Antibody Fv designs against a Gimesia DUF1573 protein

The starting design was an antibody Fv modelled against the strands of a DUF1573 domain-containing protein from Gimesia, with both of its chains in contact. The target sequence may be only one domain of that protein. All structures and binding outcomes here were computed predictions, not measurements.

Target: MVTSLDDADSETPHGGILTQILVSNHSSSLVRVVGFSARCSCIERLFDLPRVLAPGDEVALEVKIYLPLPEGGAPAIVFVEEGQTVWKRKVYFIQ

Starting design: VH: EVQLVESGGGLVQPGGSLRLSCAASGYTITSSETHWVRQAPGKGLEWVGYNDLGVGIINYNEKFKGRFTISSDKSKNTAYLQMNSLRAEDTAVYYCSRGTYDAPLAYWGQGTLVTVSS VL: DIQMTQSPSSLSASVGDRVTITCRASQAIDDDLAWYQQKPGKAPKLLIYSVDNLETGVPSRFSGSGSGTDFTLTISSLQPEDFATYYCQEDISLMYTFGQGTKVEIK

Structure prediction before any mutation:
Amino acid sequence: MVTSLDDADSETPHGGILTQILVSNHSSSLVRVVGFSARCSCIERLFDLPRVLAPGDEVALEVKIYLPLPEGGAPAIVFVEEGQTVWKRKVYFIQ
Amino acid sequence: EVQLVESGGGLVQPGGSLRLSCAASGYTITSSETHWVRQAPGKGLEWVGYNDLGVGIINYNEKFKGRFTISSDKSKNTAYLQMNSLRAEDTAVYYCSRGTYDAPLAYWGQGTLVTVSS
Amino acid sequence: DIQMTQSPSSLSASVGDRVTITCRASQAIDDDLAWYQQKPGKAPKLLIYSVDNLETGVPSRFSGSGSGTDFTLTISSLQPEDFATYYCQEDISLMYTFGQGTKVEIK
Repeated sequence: MVTSLDDADSETPHGGILTQILVSNHSSSLVRVVGFSARCSCIERLFDLPRVLAPGDEVALEVKIYLPLPEGGAPAIVFVEEGQTVWKRKVYFIQ
Repeated sequence: EVQLVESGGGLVQPGGSLRLSCAASGYTITSSETHWVRQAPGKGLEWVGYNDLGVGIINYNEKFKGRFTISSDKSKNTAYLQMNSLRAEDTAVYYCSRGTYDAPLAYWGQGTLVTVSS
Repeated sequence: DIQMTQSPSSLSASVGDRVTITCRASQAIDDDLAWYQQKPGKAPKLLIYSVDNLETGVPSRFSGSGSGTDFTLTISSLQPEDFATYYCQEDISLMYTFGQGTKVEIK
């Protein structure tokens, strides 16, 4: 999952860029977003966990991005539980 | 330079306990994943578990849940693997490894041998 | 759980040969696959991450390809230092499952 930053996106008074990670449940099972991992202070999580998605649901996970991004973009991981398995979904923020 | 050094291996009797250490240098363990992987003599690699201190996630291979515990000491930049109720089949070289977002096991220690034998 | 199956379990080849090792996942893992090399008595070494990205310092004779459930590690011209055991690993779940390994022996 790659999320591109738009220079025309909203800027906050504190210099961050507000954007979203869109998570869609295309499976036939209920899924839960149970974790979020970012190792750079350039990504600020603005959402609570867990988030539950029925089949066909979509959720927007709001984040704030502080430039400059690391070379190659700023990666994050969304942890998604389906049944007893936790899957990793990699997300990259690029300019 | 990133380095990981495992220690604490040795000979232990079945049913015993042992704590392995993974001393990290060249980075802080709070900025990375620390993985544990084992390899029984003549066998392949087996993932044991990991700790992501930055987000507070610990997960284990189900095979070891209840017997093995992963922890860390941030002030010593060291990760730990506490192994309890050891069995002969737990005899292996135990490695710690640093993961990155792109690469799960990018840096490895040299391993420490645990022998579980009467 | 995800099962990772490598083929062949072992092979012998001559210096200069092209060597191909396959890894099959029991479920789709998209681009979340890594390859490792392990020489006797040494820790494993990361070769390739995300299917086809060479780790820094890895010779360009190594390459990776594949998608979904079927993946391949290729050594374009085998060198004496390439005798080792090679492992694939999925990186899409919190199981981090390894393949069983492929031993490459140099004739």

Numbering is sequential along each chain. Binder residues are marked heavy or light, and unmarked residues belong to the target.

Heavy Y101 lay against target R39, P75 and I77, while heavy E33 and heavy D52 formed salt bridges with R39. Heavy V55 touched F36 and S37, and heavy I57 rested on F79. In CDR-L3, light I92 and light L94 made backbone hydrogen bonds with K88 and V86, respectively, and covered W87 and F79. Light D32 and light D91 paired with K90, the latter also with K88.

1. The first mutant combined heavy I57L and heavy Y101F, and predicted affinity rose sharply. Heavy F101 lost the tyrosine's backbone hydrogen bond to K90 but added S37, A38 and A76 to its contacts with R39, P75 and I77. Heavy L57 reached V34 as well as F79, and heavy D102 took over the R39 salt bridge from heavy E33 and heavy D52. Without its hydroxyl, the ring may have settled more fully into this patch, although the two replacements were not tested separately. This became the current lead.

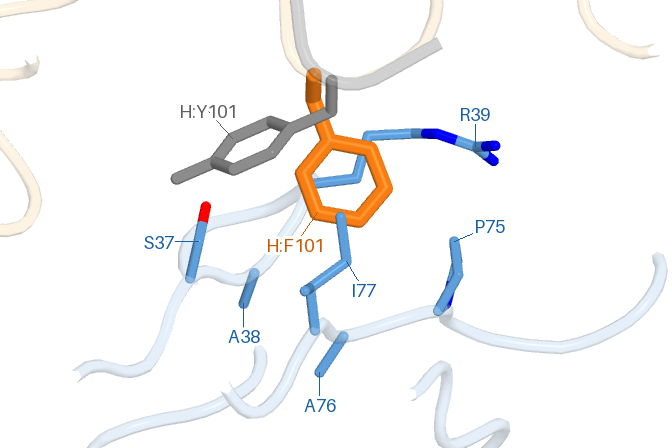
Heavy Y101F is shown beside target S37, A38, R39, P75, A76 and I77 (blue), with the old side chain (gray) overlaid on the pose of the new one (orange). Dashes in these pictures mark polar contacts in a single prediction; the text goes by what most predictions agree on, which may be fewer bonds.

2. Heavy F101Y with light Y96N made predicted affinity fall steeply, and neither was kept. The restored tyrosine hydrogen bonded to K90 and V91 but left S37, A38 and A76, while light N96 preserved the hydrogen bond to K88. The added polar contacts may have been a poor trade for the phenylalanine's fit, though losing the light-chain ring could also have mattered.

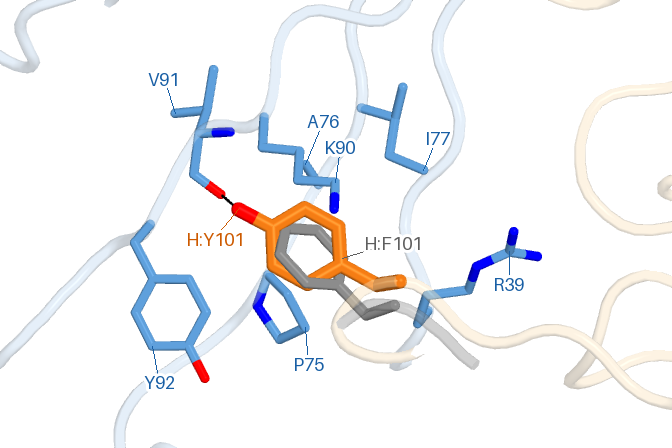
Heavy F101Y is shown near target R39, P75, I77, K90, V91 and Y92, with the old binder laid onto the new pose.

3. Predicted affinity fell far below the current lead with heavy V55T and heavy T100G. The binder shifted: heavy T55 touched S37 where valine had touched G35 and F79, and heavy F101 lost S37 and A38. Heavy position 100 had no steady contact in either form. A more polar side chain beside F79 or a more flexible CDR-H3 could each have caused the movement.

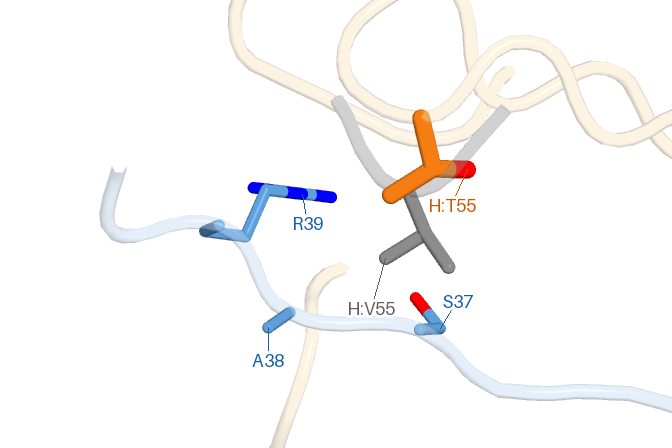
Heavy V55T appears with target S37, A38 and R39, with the old binder laid onto the new pose.

4. Heavy Y50W and light L94F brought a large fall in predicted affinity. Heavy W50 pressed against F79, which the tyrosine had only grazed. Light F94 kept F79 and V86 but lost the leucine's contact with K88, and heavy F101 again left S37 and A38. Two larger side chains around F79 may have crowded the interface, and the current lead stood.

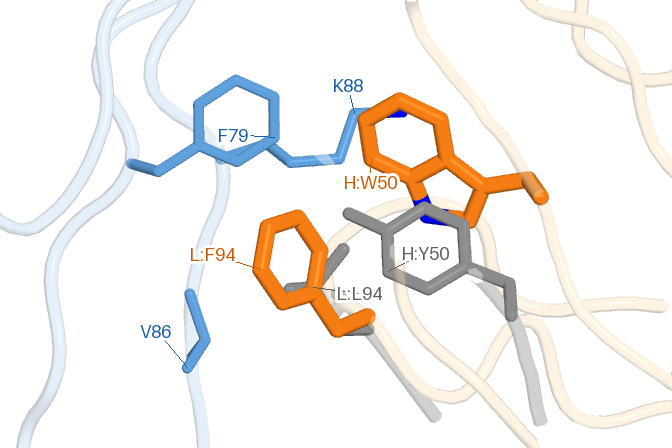
Light L94F and heavy Y50W are shown with target F79, V86 and K88.

5. With light D32E and light S93M, predicted affinity fell sharply, so both were dropped. Light D32 had formed a salt bridge with K90, and light S93 had touched W87. The mutant could not be placed reliably on the target, leaving no new contacts to explain the result.

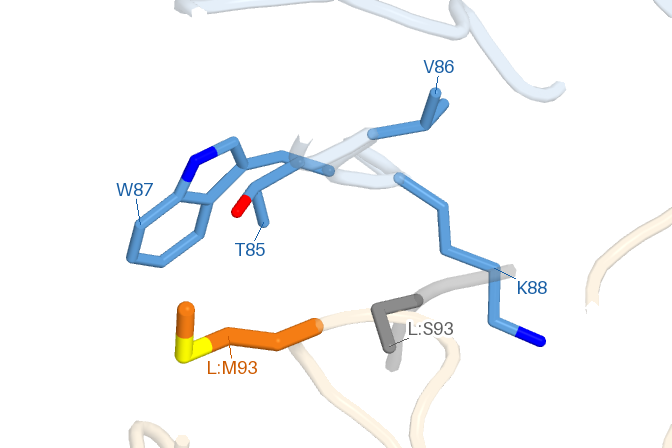
Light S93M is shown beside target T85, V86, W87 and K88.

6. With heavy G54K and heavy V55I, predicted affinity rose, and both were carried forward. Heavy K54 hydrogen bonded to the backbone of A38, where glycine had made no lasting contact. Heavy I55 kept the valine's contact with F79 and exchanged G35 for S37. The gain could have come from the lysine reaching a backbone carbonyl, from the slightly larger hydrophobic side chain, or from both.

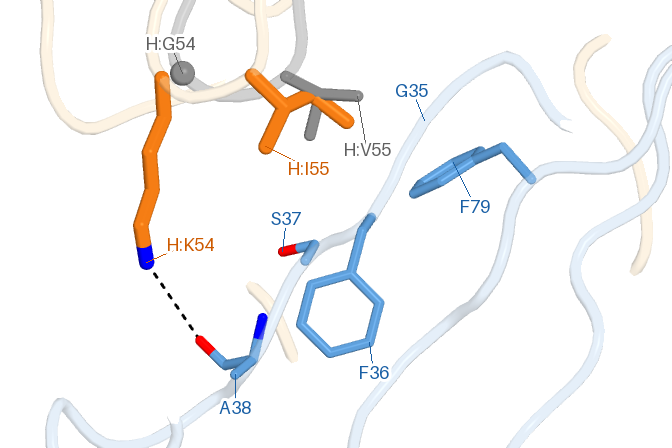
Heavy V55I and heavy G54K appear with target G35, F36, S37, A38 and F79.

7. Light D91I and light M95L left predicted affinity about level and were not adopted. Light I91 made a backbone hydrogen bond to K88 in place of the aspartate's salt bridge, while light L95 touched T85 as methionine had. Heavy D102 switched its salt bridge from R39 to K88, which may have compensated for the missing charge.

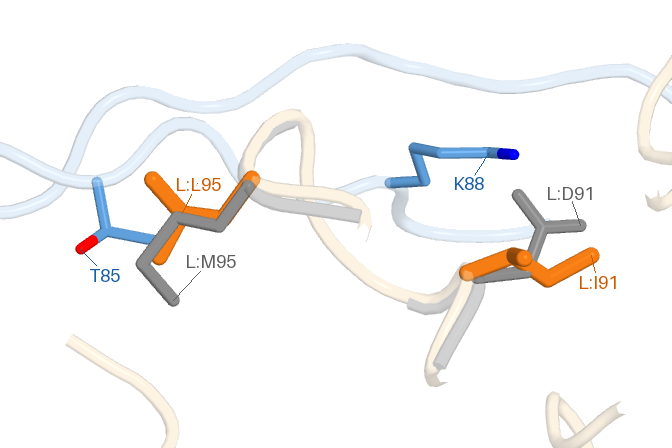
Light D91I and light M95L are shown with target T85 and K88.

8. Predicted affinity fell steeply when heavy F101L was paired with light I92W. In the current lead, heavy F101 spanned S37 to R39 and P75 to I77, and light I92 lay on W87 while bonding to the backbone of K88. The mutant's position was uncertain, so the loss of a flat ring and the added bulk beside W87 remained only possible causes.

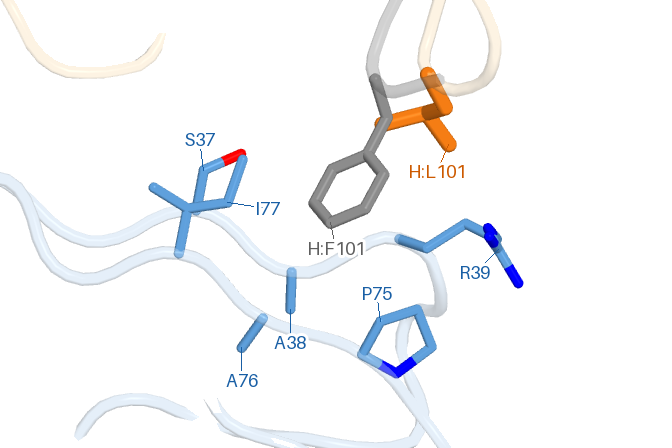
Heavy F101L is laid onto the earlier design's pose beside target S37 to R39 and P75 to I77.

9. Combining heavy F101Y with light S93W also produced a large fall in predicted affinity. The replacements added a hydroxyl to the ring facing P75 and I77 and put a bulky indole where serine had touched W87. No dependable pose emerged to show which was responsible.

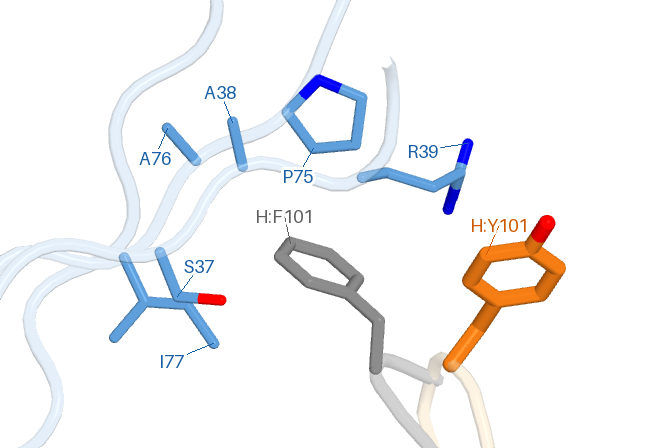
Heavy F101Y is laid onto the earlier design's pose beside target S37 to R39 and P75 to I77.

10. For heavy F101Y with light Y96E, predicted affinity fell far short of the current lead. Heavy Y101 hydrogen bonded to the backbone of A76 but lost S37 and A38. Light E96 formed a salt bridge with K88, replacing the tyrosine's hydrogen bond and packing there. The new polar interactions apparently did not repay the lost packing.

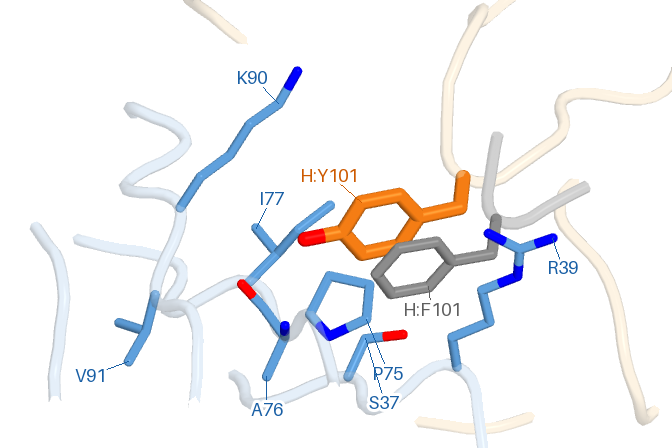
Heavy F101Y appears among target S37, R39, P75, A76, I77, K90 and V91.

11. Heavy L57F together with heavy F101Y made predicted affinity fall sharply. Heavy F57 added V34 and G35 to its contact with F79, but heavy Y101 gave up S37, A38 and A76. Returning to tyrosine had now gone badly alongside four different replacements, which pointed to the hydroxyl as a liability, although it was not tested alone.

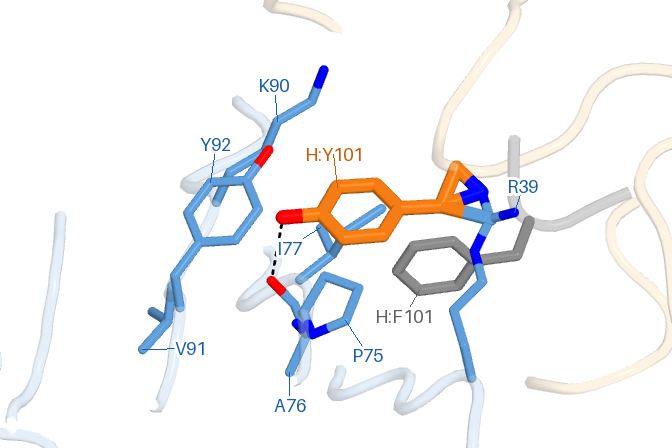
Heavy F101Y is shown with target R39, P75 to I77 and K90 to Y92.

12. Light V51A together with light S93T made predicted affinity rise, and this mutant became the current lead. Light T93 kept the serine's contact with W87 and added T85. Light D1 gained a hydrogen bond to T85, and light L94 replaced light Y96 in packing against K88. Threonine's extra methyl group plausibly improved the fit. Light position 51 had no steady contact before or after, but an indirect contribution could not be excluded.

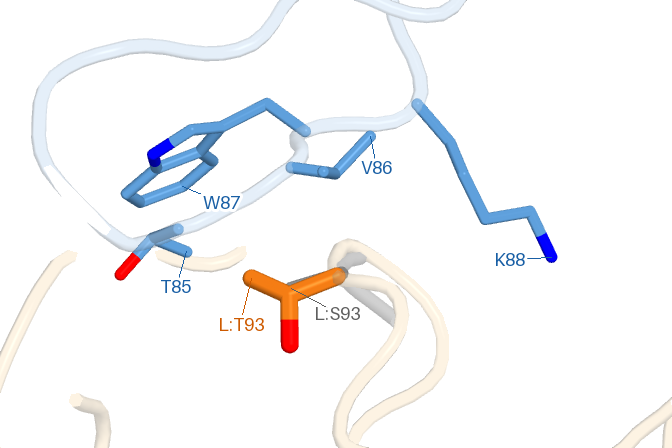
Light S93T is shown beside target T85, V86, W87 and K88.

13. A steep fall in predicted affinity followed heavy I55V and light L94W. Heavy V55 retained S37 but lost F36 and F79, while light W94 kept F79 and V86 but lost K88. Heavy K54 and heavy F101 both parted from A38. As in mutant 4, an aromatic ring seemed to fit light position 94 less well than leucine, though the shorter heavy-chain residue may have shared the blame.

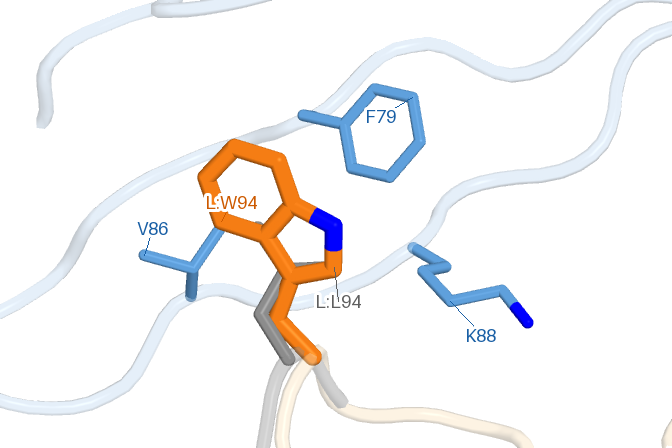
Light L94W appears with target F79, V86 and K88.

14. Predicted affinity fell with heavy L57T and heavy F101W, and the current lead was retained. Heavy W101 touched the same residues as phenylalanine, whereas heavy T57 no longer reached F79. Light D31 also lost a salt bridge with K90. Reduced cover of F79 was a plausible cause, but matching contacts did not prove the larger ring harmless.

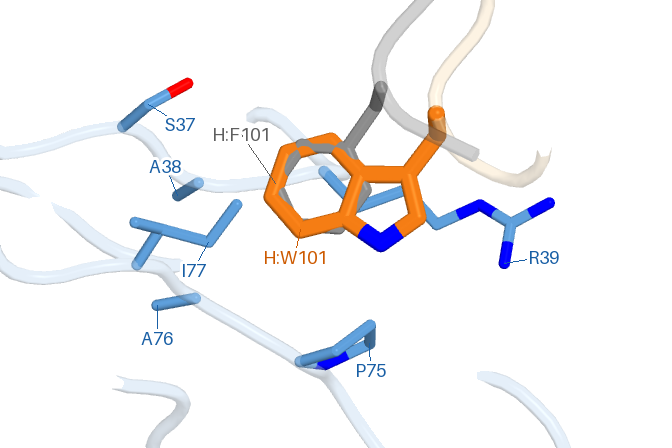
Heavy F101W is shown against target S37 to R39 and P75 to I77.

15. Heavy K54E and light L94A led to a fall in predicted affinity. Heavy E54 only brushed S37 and A38, and its carboxylate could not donate the hydrogen bond that lysine had made. Light A94 kept its backbone bond with V86 but lost F79 and K88, and heavy L57 also left F79. Either replacement could have accounted for the decline.

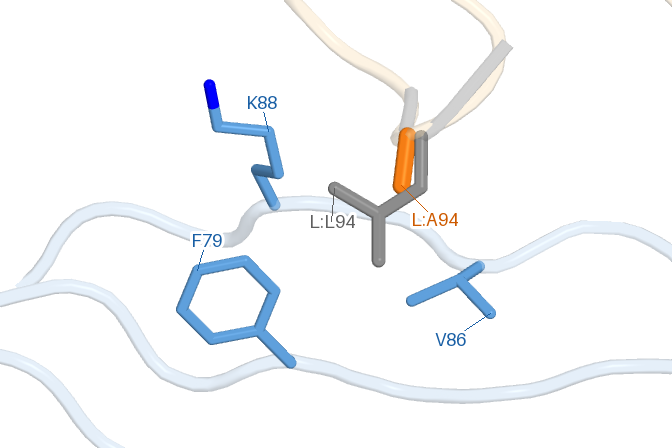
Light L94A is shown with target F79, V86 and K88.

The best design overall was mutant 12, with a confidently modelled interface and a predicted affinity far above that of the start. It carried heavy G54K, heavy V55I, heavy I57L, heavy Y101F, light V51A and light S93T.

Final design: VH: EVQLVESGGGLVQPGGSLRLSCAASGYTITSSETHWVRQAPGKGLEWVGYNDLKIGLINYNEKFKGRFTISSDKSKNTAYLQMNSLRAEDTAVYYCSRGTFDAPLAYWGQGTLVTVSS VL: DIQMTQSPSSLSASVGDRVTITCRASQAIDDDLAWYQQKPGKAPKLLIYSADNLETGVPSRFSGSGSGTDFTLTISSLQPEDFATYYCQEDITLMYTFGQGTKVEIK

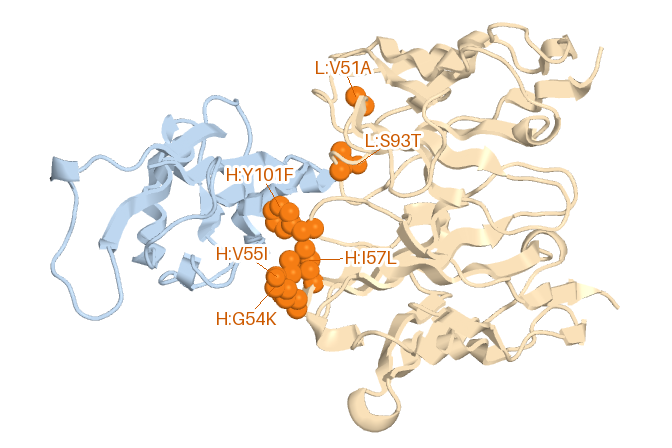
The whole final complex is shown with the target in pale blue, the binder in pale orange and the side chains that differ from the start as orange spheres.

Because replacements came in pairs, the preferences at single positions remained inferences. On the heavy chain, the predictions favored phenylalanine at 101, lying across target S37 to R39 and P75 to I77. They also favored isoleucine at heavy 55 and leucine at heavy 57 to cover F79, with lysine at heavy 54 bonding to the backbone of A38.

On the light chain, the favored designs kept the CDR-L3 backbone paired with V86 and K88. They used moderately sized side chains there: light I92 and light T93 against W87, and light L94 across F79, V86 and K88. Acidic residues met the target's basic ones, with heavy D102 at R39, light D31 and light D32 at K90, and light D91 at K88, although that last charge appeared replaceable.

The predictions argued against tyrosine at heavy 101, threonine at heavy 55 or 57, and either aromatic rings or alanine at light 94. Bulky residues at light 92 or 93 were also suspect, on thinner evidence. Extra hydrogen bonds or salt bridges did not raise predicted affinity when the ring at heavy 101 lost its contact with S37 and A38.